# Side-chain changes in a nanobody designed against a thioredoxin family protein

The target was a thioredoxin family protein from Actinomycetota, possibly a single domain of it.

Target sequence: MEITLQYFDGCPNWTTVERQLTELISGRPDLTLRRELVATAEQAERIGFRGSPSILVDGIDPFAYPNAPVGLACRIYATPAGPAGAPTKAQLREVLGDV

Starting nanobody, numbered sequentially along the chain: EVQLVESGGGLVQPGGSLRLSCAASGFNFDDYLMSWVRQAPGKGLEWVATISMYGGFIDYVDSVKGRFTISRDNAKKSLYLQMNSLRAEDTAVYYCAAIDLSKPIEPGYYNYRGQGTLVTVSS

Predicted structure:
Amino acid sequence: MEITLQYFDGCPNWTTVERQLTELISGRPDLTLRRELVATAEQAERIGFRGSPSILVDGIDPFAYPNAPVGLACRIYATPAGPAGAPTKAQLREVLGDV
Amino acid sequence: EVQLVESGGGLVQPGGSLRLSCAASGFNFDDYLMSWVRQAPGKGLEWVATISMYGGFIDYVDSVKGRFTISRDNAKKSLYLQMNSLRAEDTAVYYCAAIDLSKPIEPGYYNYRGQGTLVTVSS
């Protein structure tokens, strides 16, 4: 199972997600982490980038919501404690599953 | 200087309505997520509602869904909360808060928060 972390340097919350994903996949040889920099608005439009950070599990965004704007921007995540720039660690663990 | 000034609080009976306003200045209001948060007596801060820069993302805590409506007017640099069907448990100081997602975010952290307006729901 390939986990893709799509990110834009202008939205720094991806570094928290990268650290948490690295921790969560530790000891899970079935999981691999790939990083993908989205550097331009043209690239964001081409790949349908819904903001930084985006997390894809085998190419599918488990956090997708309707009408999320495509573009080179910071992504909003709904969490139990309110809006955030990244999912919680618990939310990340849940989408990675037990395999 | 950044200012968020809340108004519209007061005393209201259960089942009543209030409309809160927040006037923003000193920052680029259009670039911030805006939230209402509240603090009931003896409790910590509770997130209530959030609206994105142009209204594409709106969310509420479950306890107020269907009763409260958040809105914003970027031309007036103002945030609003329409509160209907008020209950005693809605009694709190309500704060306007701004979040810039381009900065590192600590859980429960807001870039700016106002001084609050008191809402009391009592018979």

All structures and outcomes below were computed, and none was verified experimentally.

## Trial 1: F57I + D59R + L101N

In CDR2, binder F57 lay against target Y65, I76 and A78, while D59 grazed A78. In CDR3, L101 contacted target I76 and A84, and its backbone hydrogen-bonded to N13. The predicted affinity of this variant trailed that of the baseline, here the starting design. The binder could no longer be placed reliably. Altering both hydrophobic neighbours of target I76 may have unseated it, although no change was isolated.

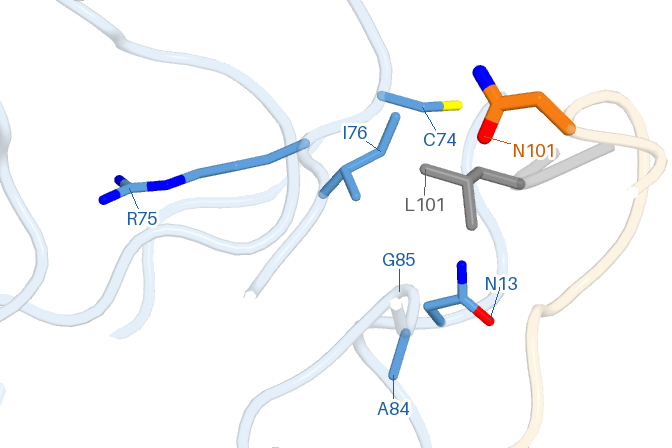
L101N with target N13, I76 and A84; close-ups show old side chains in gray, new ones in orange and target residues in blue. The close-ups each come from a single predicted structure, whose polar contacts are dashed; some don't hold up in repeat predictions, and the text doesn't count them.

## Trial 2: L101M

Binder L101, which contacted target N13, I76 and A84, became methionine. In summary, the prediction was neutral, and leucine stayed. M101 kept only the I76 contact, while binder I105 gained packing against target A84 and a backbone-to-backbone hydrogen bond with G85. These gains may have offset the losses.

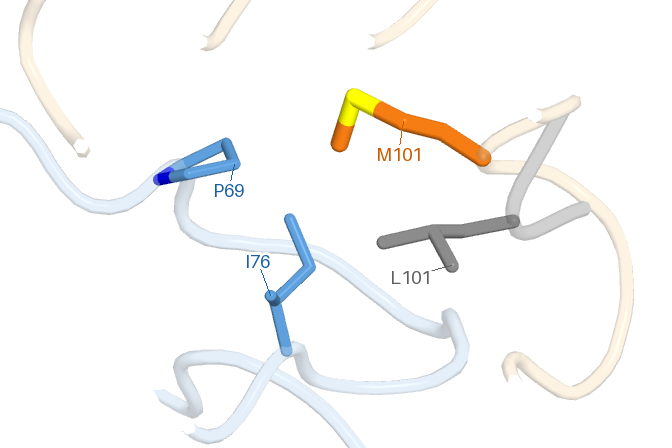
L101M with target P69 and I76, the old binder superposed on the new pose.

## Trial 3: T50V + S102D + P104Y

Binder T50 in CDR2 rested on target P83. In CDR3, S102 skimmed target G10, P12 and C74, and P104 lay against P12. As modelled, the variant may well have bound less tightly than the baseline, and it was dropped. Its placement was uncertain, so the effects of the lost hydroxyl, new negative charge and larger ring could not be separated.

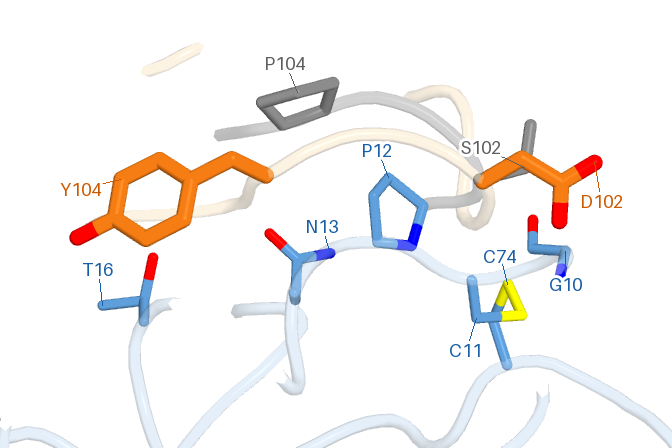
S102D + P104Y superposed on the earlier pose, with target G10, P12, N13 and C74.

## Trial 4: F57P + L101Y + S102R

Binder F57 and L101 both contacted target I76, and S102 lay near target P12 and C74. Computed affinity fell below that of the baseline, which was retained. No dependable binding orientation emerged. Proline offers less packing surface than phenylalanine, and tyrosine and arginine add bulk, so several explanations were possible.

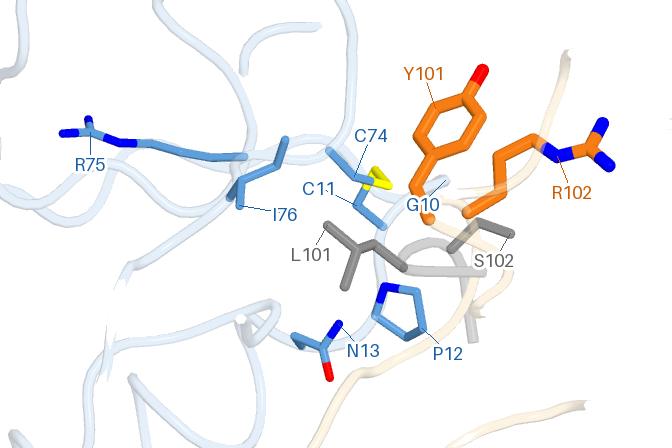
L101Y + S102R superposed on the earlier pose, with target P12, N13, C74 and I76.

## Trial 5: K103Y

Binder K103 in CDR3 made glancing contact with target P12 and N13. Overall, K103Y was predicted to be neutral and was not adopted. Tyrosine touched the same residues just as lightly, suggesting that this side chain contributed little. Binder L101 lost its backbone hydrogen bond to target N13 without evident cost.

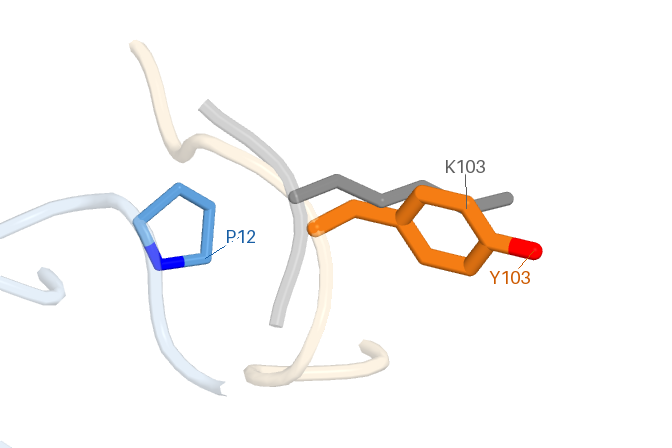
K103Y with target P12.

## Trial 6: G56N

Binder G56 in CDR2 had no consistent target contact. Taken alone, G56N may well have tightened predicted binding, and the variant became the baseline. N56 hydrogen-bonded to the backbone of target N67. Its amide probably supplied a polar anchor on this target loop, next to the packing made by binder F57.

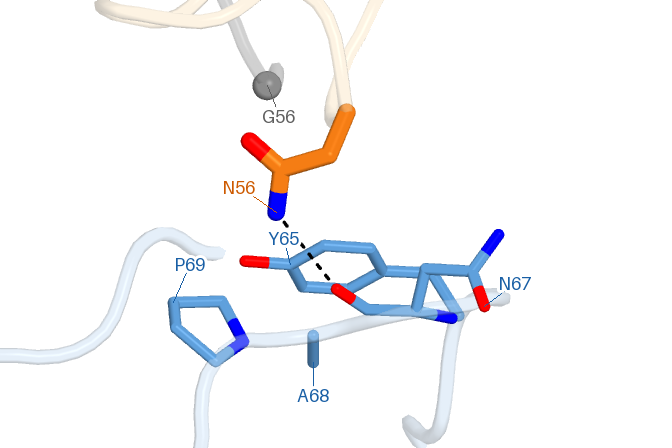
G56N with target Y65, N67, A68 and P69.

## Trial 7: F57D

Binder F57 now lay against target Y65, I76, Y77 and A78. The predicted affinity conferred by F57D fell far short of the baseline's, and phenylalanine was kept. The complex became poorly defined. A short carboxylate, costly to remove from water, was probably ill suited to this largely nonpolar patch.

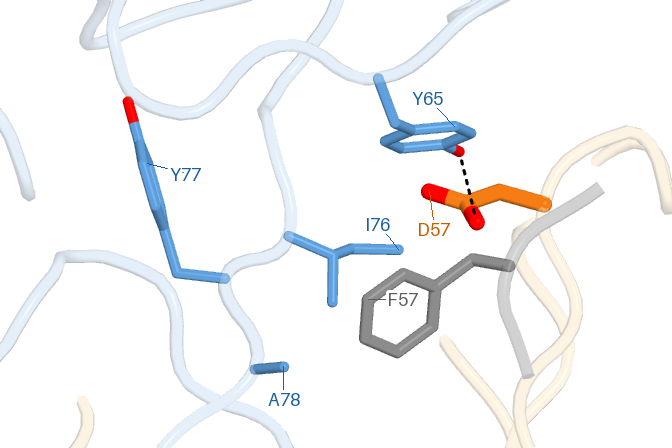
F57D with target Y65, I76, Y77 and A78.

## Trial 8: I99L

Binder I99 in CDR3 only brushed target P83. I99L amounted to a neutral change in the prediction, leaving the baseline in place. Leucine also brushed P83, as might be expected of a similarly hydrophobic isomer. Binder L101 gained packing against target A84 without apparent benefit.

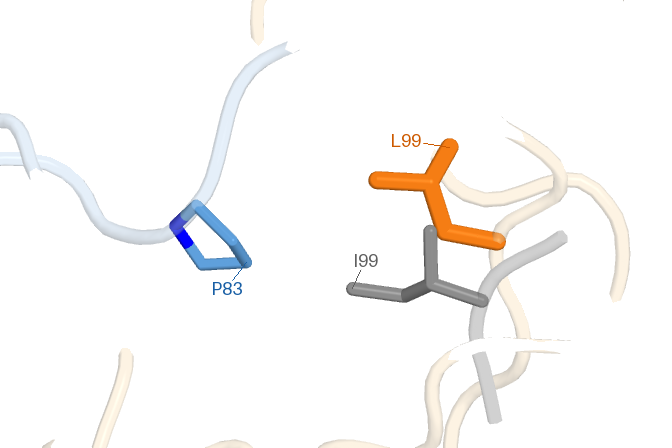
I99L with target P83.

## Trial 9: S35R + F57Y + L101I

Binder S35 in CDR1 grazed target P83, F57 covered the patch around target Y65 and I76, and L101 also met I76. The variant was expected to bind far less tightly than the baseline and was discarded. It had no well-defined position on the target. A bulky charge near P83, an added ring hydroxyl or altered branching beside I76 could each have contributed.

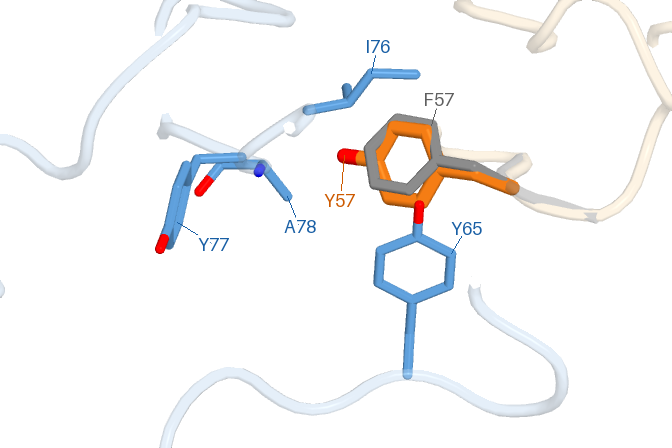
F57Y superposed on the earlier pose, with target Y65, I76, Y77 and A78.

## Trial 10: L101H

Binder L101 sat against target I76. With histidine there, modelled affinity trailed that of the baseline, so leucine remained. The new contacts could not be assigned reliably. Since methionine had been tolerated alone, this site probably suited a flexible nonpolar chain better than a polar ring.

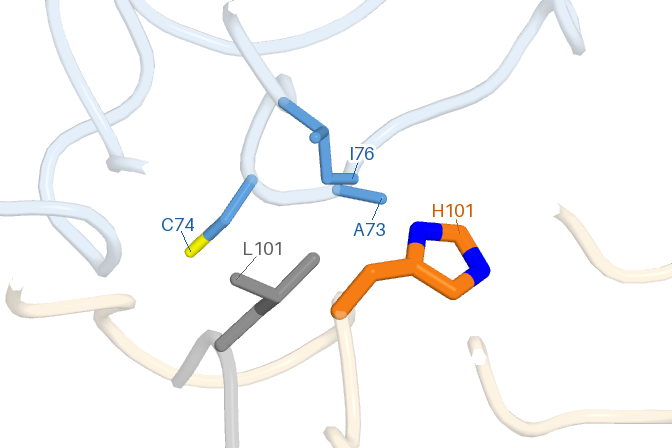
L101H with target A73, C74 and I76.

## Trial 11: N56L

Binder N56 hydrogen-bonded to the backbone of target N67. In sum, N56L was a predicted setback and was rejected. The binder's orientation became uncertain. Leucine's side chain cannot form that bond, and because glycine had been accommodated, its nonpolar bulk may have imposed a further cost.

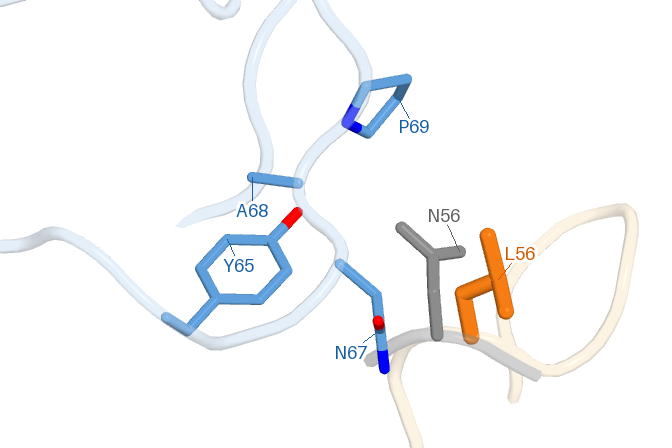
N56L with target Y65, N67, A68 and P69.

## Trial 12: I99L + S102K + P104I

In CDR3, binder I99 grazed target P83, S102 grazed P12 and C74, and P104 rested on P12. By prediction, this variant may well have bound more tightly than the baseline, and all three changes were carried forward.

L99 and K102 still touched the target only lightly, and I104 preserved the P12 packing. The gains lay nearby: binder L101 met target C74, and the backbones of binder K103 and I105 hydrogen-bonded to target N13. Removing proline may have let the loop settle around N13. Only I99L had been tested alone, with a neutral result, so no single change could be credited.

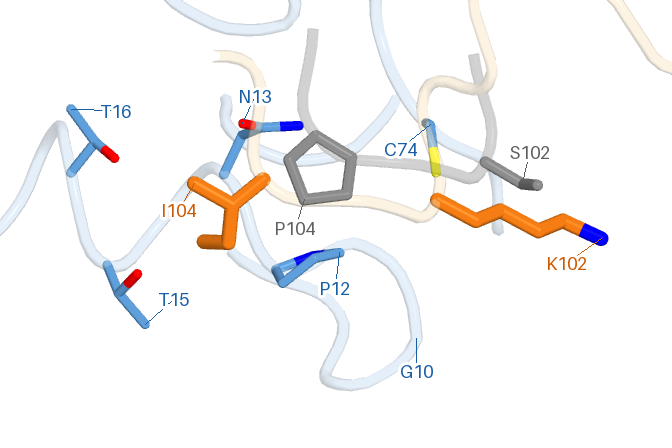
S102K + P104I with target G10, P12, N13 and C74.

## Trial 13: T50V + L101M + K103Y

Binder T50 contacted target P83, and L101 contacted target C74 and I76. The backbones of L101 and K103 hydrogen-bonded to target N13. The variant's predicted affinity lay far below that of the baseline, which was kept.

The listed contacts survived except for the bond from position 101 to N13, and this did not readily explain so large a decline. L101M and K103Y had each been neutral in the starting design. T50V, the combination or the altered CDR3 context could therefore have been responsible.

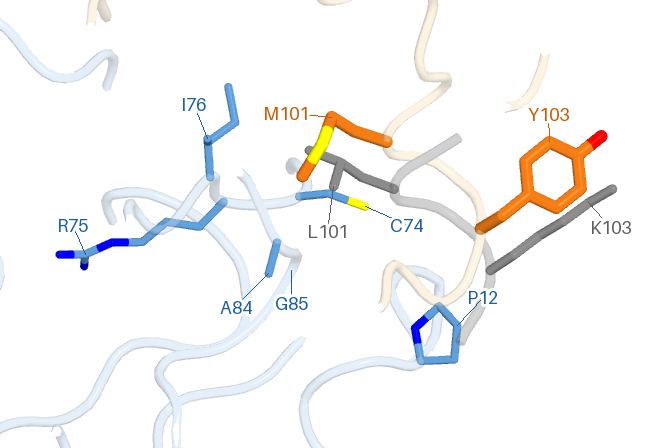
L101M + K103Y with target P12, C74, I76 and A84.

## Trial 14: I105T

Binder I105 in CDR3 engaged target N13 through a backbone hydrogen bond. The computed result for I105T was an improvement, and it entered the baseline. T105 kept that bond, added hydrogen bonds to target N13 and the G85 backbone, and packed against N13 and A84. Binder P107 also gained contact with target T79 and A84. Threonine retains isoleucine's branching but carries a hydroxyl, which probably satisfied polar groups that a hydrocarbon could not.

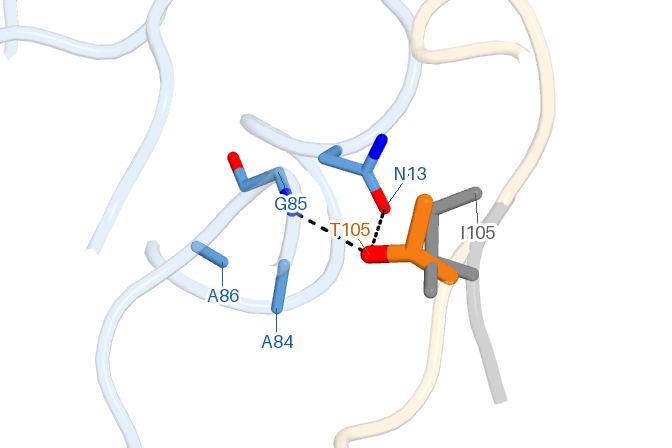
I105T with target N13, A84, G85 and A86.

## Trial 15: M53Q

Binder M53 in CDR2 made no persistent target contact. Taken alone, M53Q may well have weakened predicted binding, and the baseline stood. Glutamine made no persistent contact either, so the interface offered no explanation.

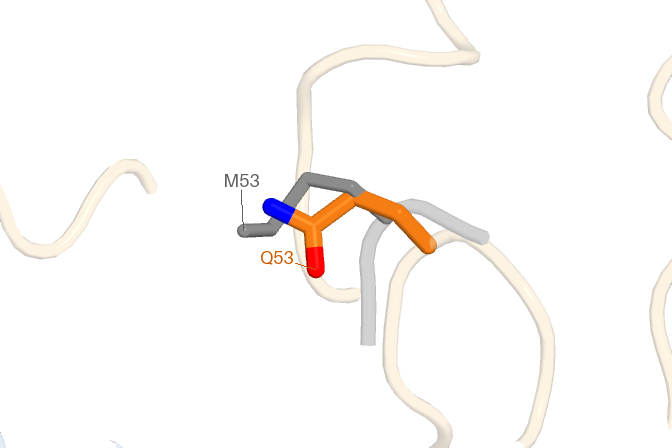
M53Q, with no target residue near enough to draw.

## Trial 16: L33V + M53Q + Y54G

Binder L33 in CDR1 lay against target I76 and P83, whereas M53 and Y54 in CDR2 had no stable target contacts. Altogether, the combination was a predicted improvement and was adopted. V33 kept both contacts, Q53 and G54 remained unengaged, and binder T105 lost its packing against target N13. These contacts did not explain the gain. Because M53Q alone had been unfavorable, the benefit presumably depended on one or both accompanying changes.

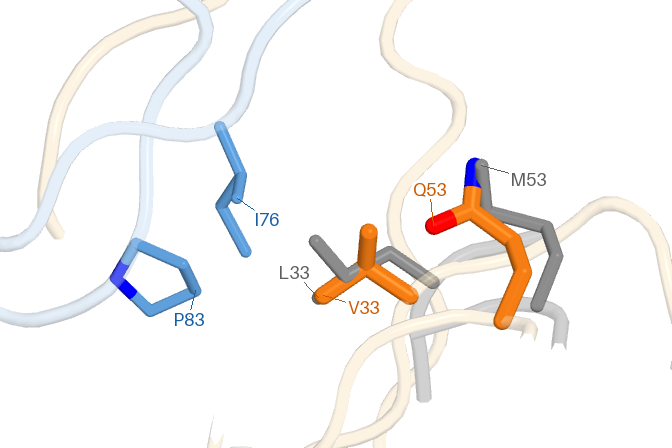
L33V + M53Q with target I76 and P83.

## Resulting design and target preferences

The best design carried L33V + M53Q + Y54G + G56N + I99L + S102K + P104I + I105T. It was predicted to be far better than the starting nanobody, with a confidently modelled interface.

Final sequence: EVQLVESGGGLVQPGGSLRLSCAASGFNFDDYVMSWVRQAPGKGLEWVATISQGGNFIDYVDSVKGRFTISRDNAKKSLYLQMNSLRAEDTAVYYCAALDLKKITEPGYYNYRGQGTLVTVSS

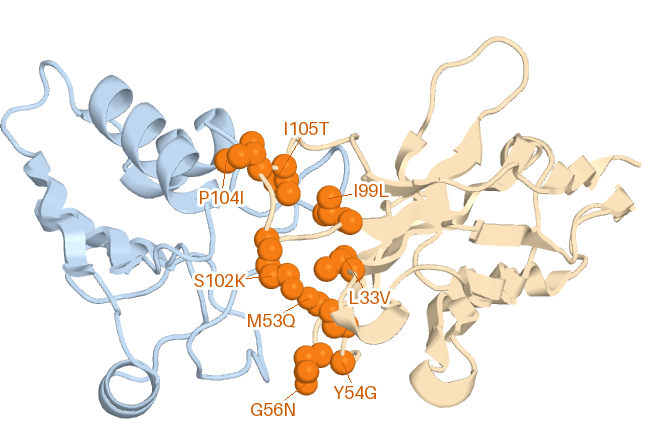
The final complex, with the target pale blue, the binder pale orange and side chains differing from the start as orange spheres.

The predictions favored nonpolar coverage of target I76 by binder V33, F57 and L101, with F57 extending to target Y65 and A78 and L101 to C74. Target P83 was a second packing centre, met by binder V33, W47, T50, L99 and Y110. Elsewhere in CDR3, K102 lay against target C74, I104 against P12, and P107 against T79 and A84.

They also favored small, uncharged polar side chains where hydrogen-bond partners were available. Target N13 engaged the binder backbone at 101, 103 and 105, and threonine at 105 linked it to target G85. Asparagine at binder position 56 helped when introduced, although its bond to target N67 was not among the final contacts.

The predictions disfavored aspartate at binder position 57, histidine at 101 and leucine at 56, and every combination that altered T50, F57 or L101 fared worse. The favored binder kept those three residues, with hydrophobic side chains facing target I76 and a hydroxyl beside target N13.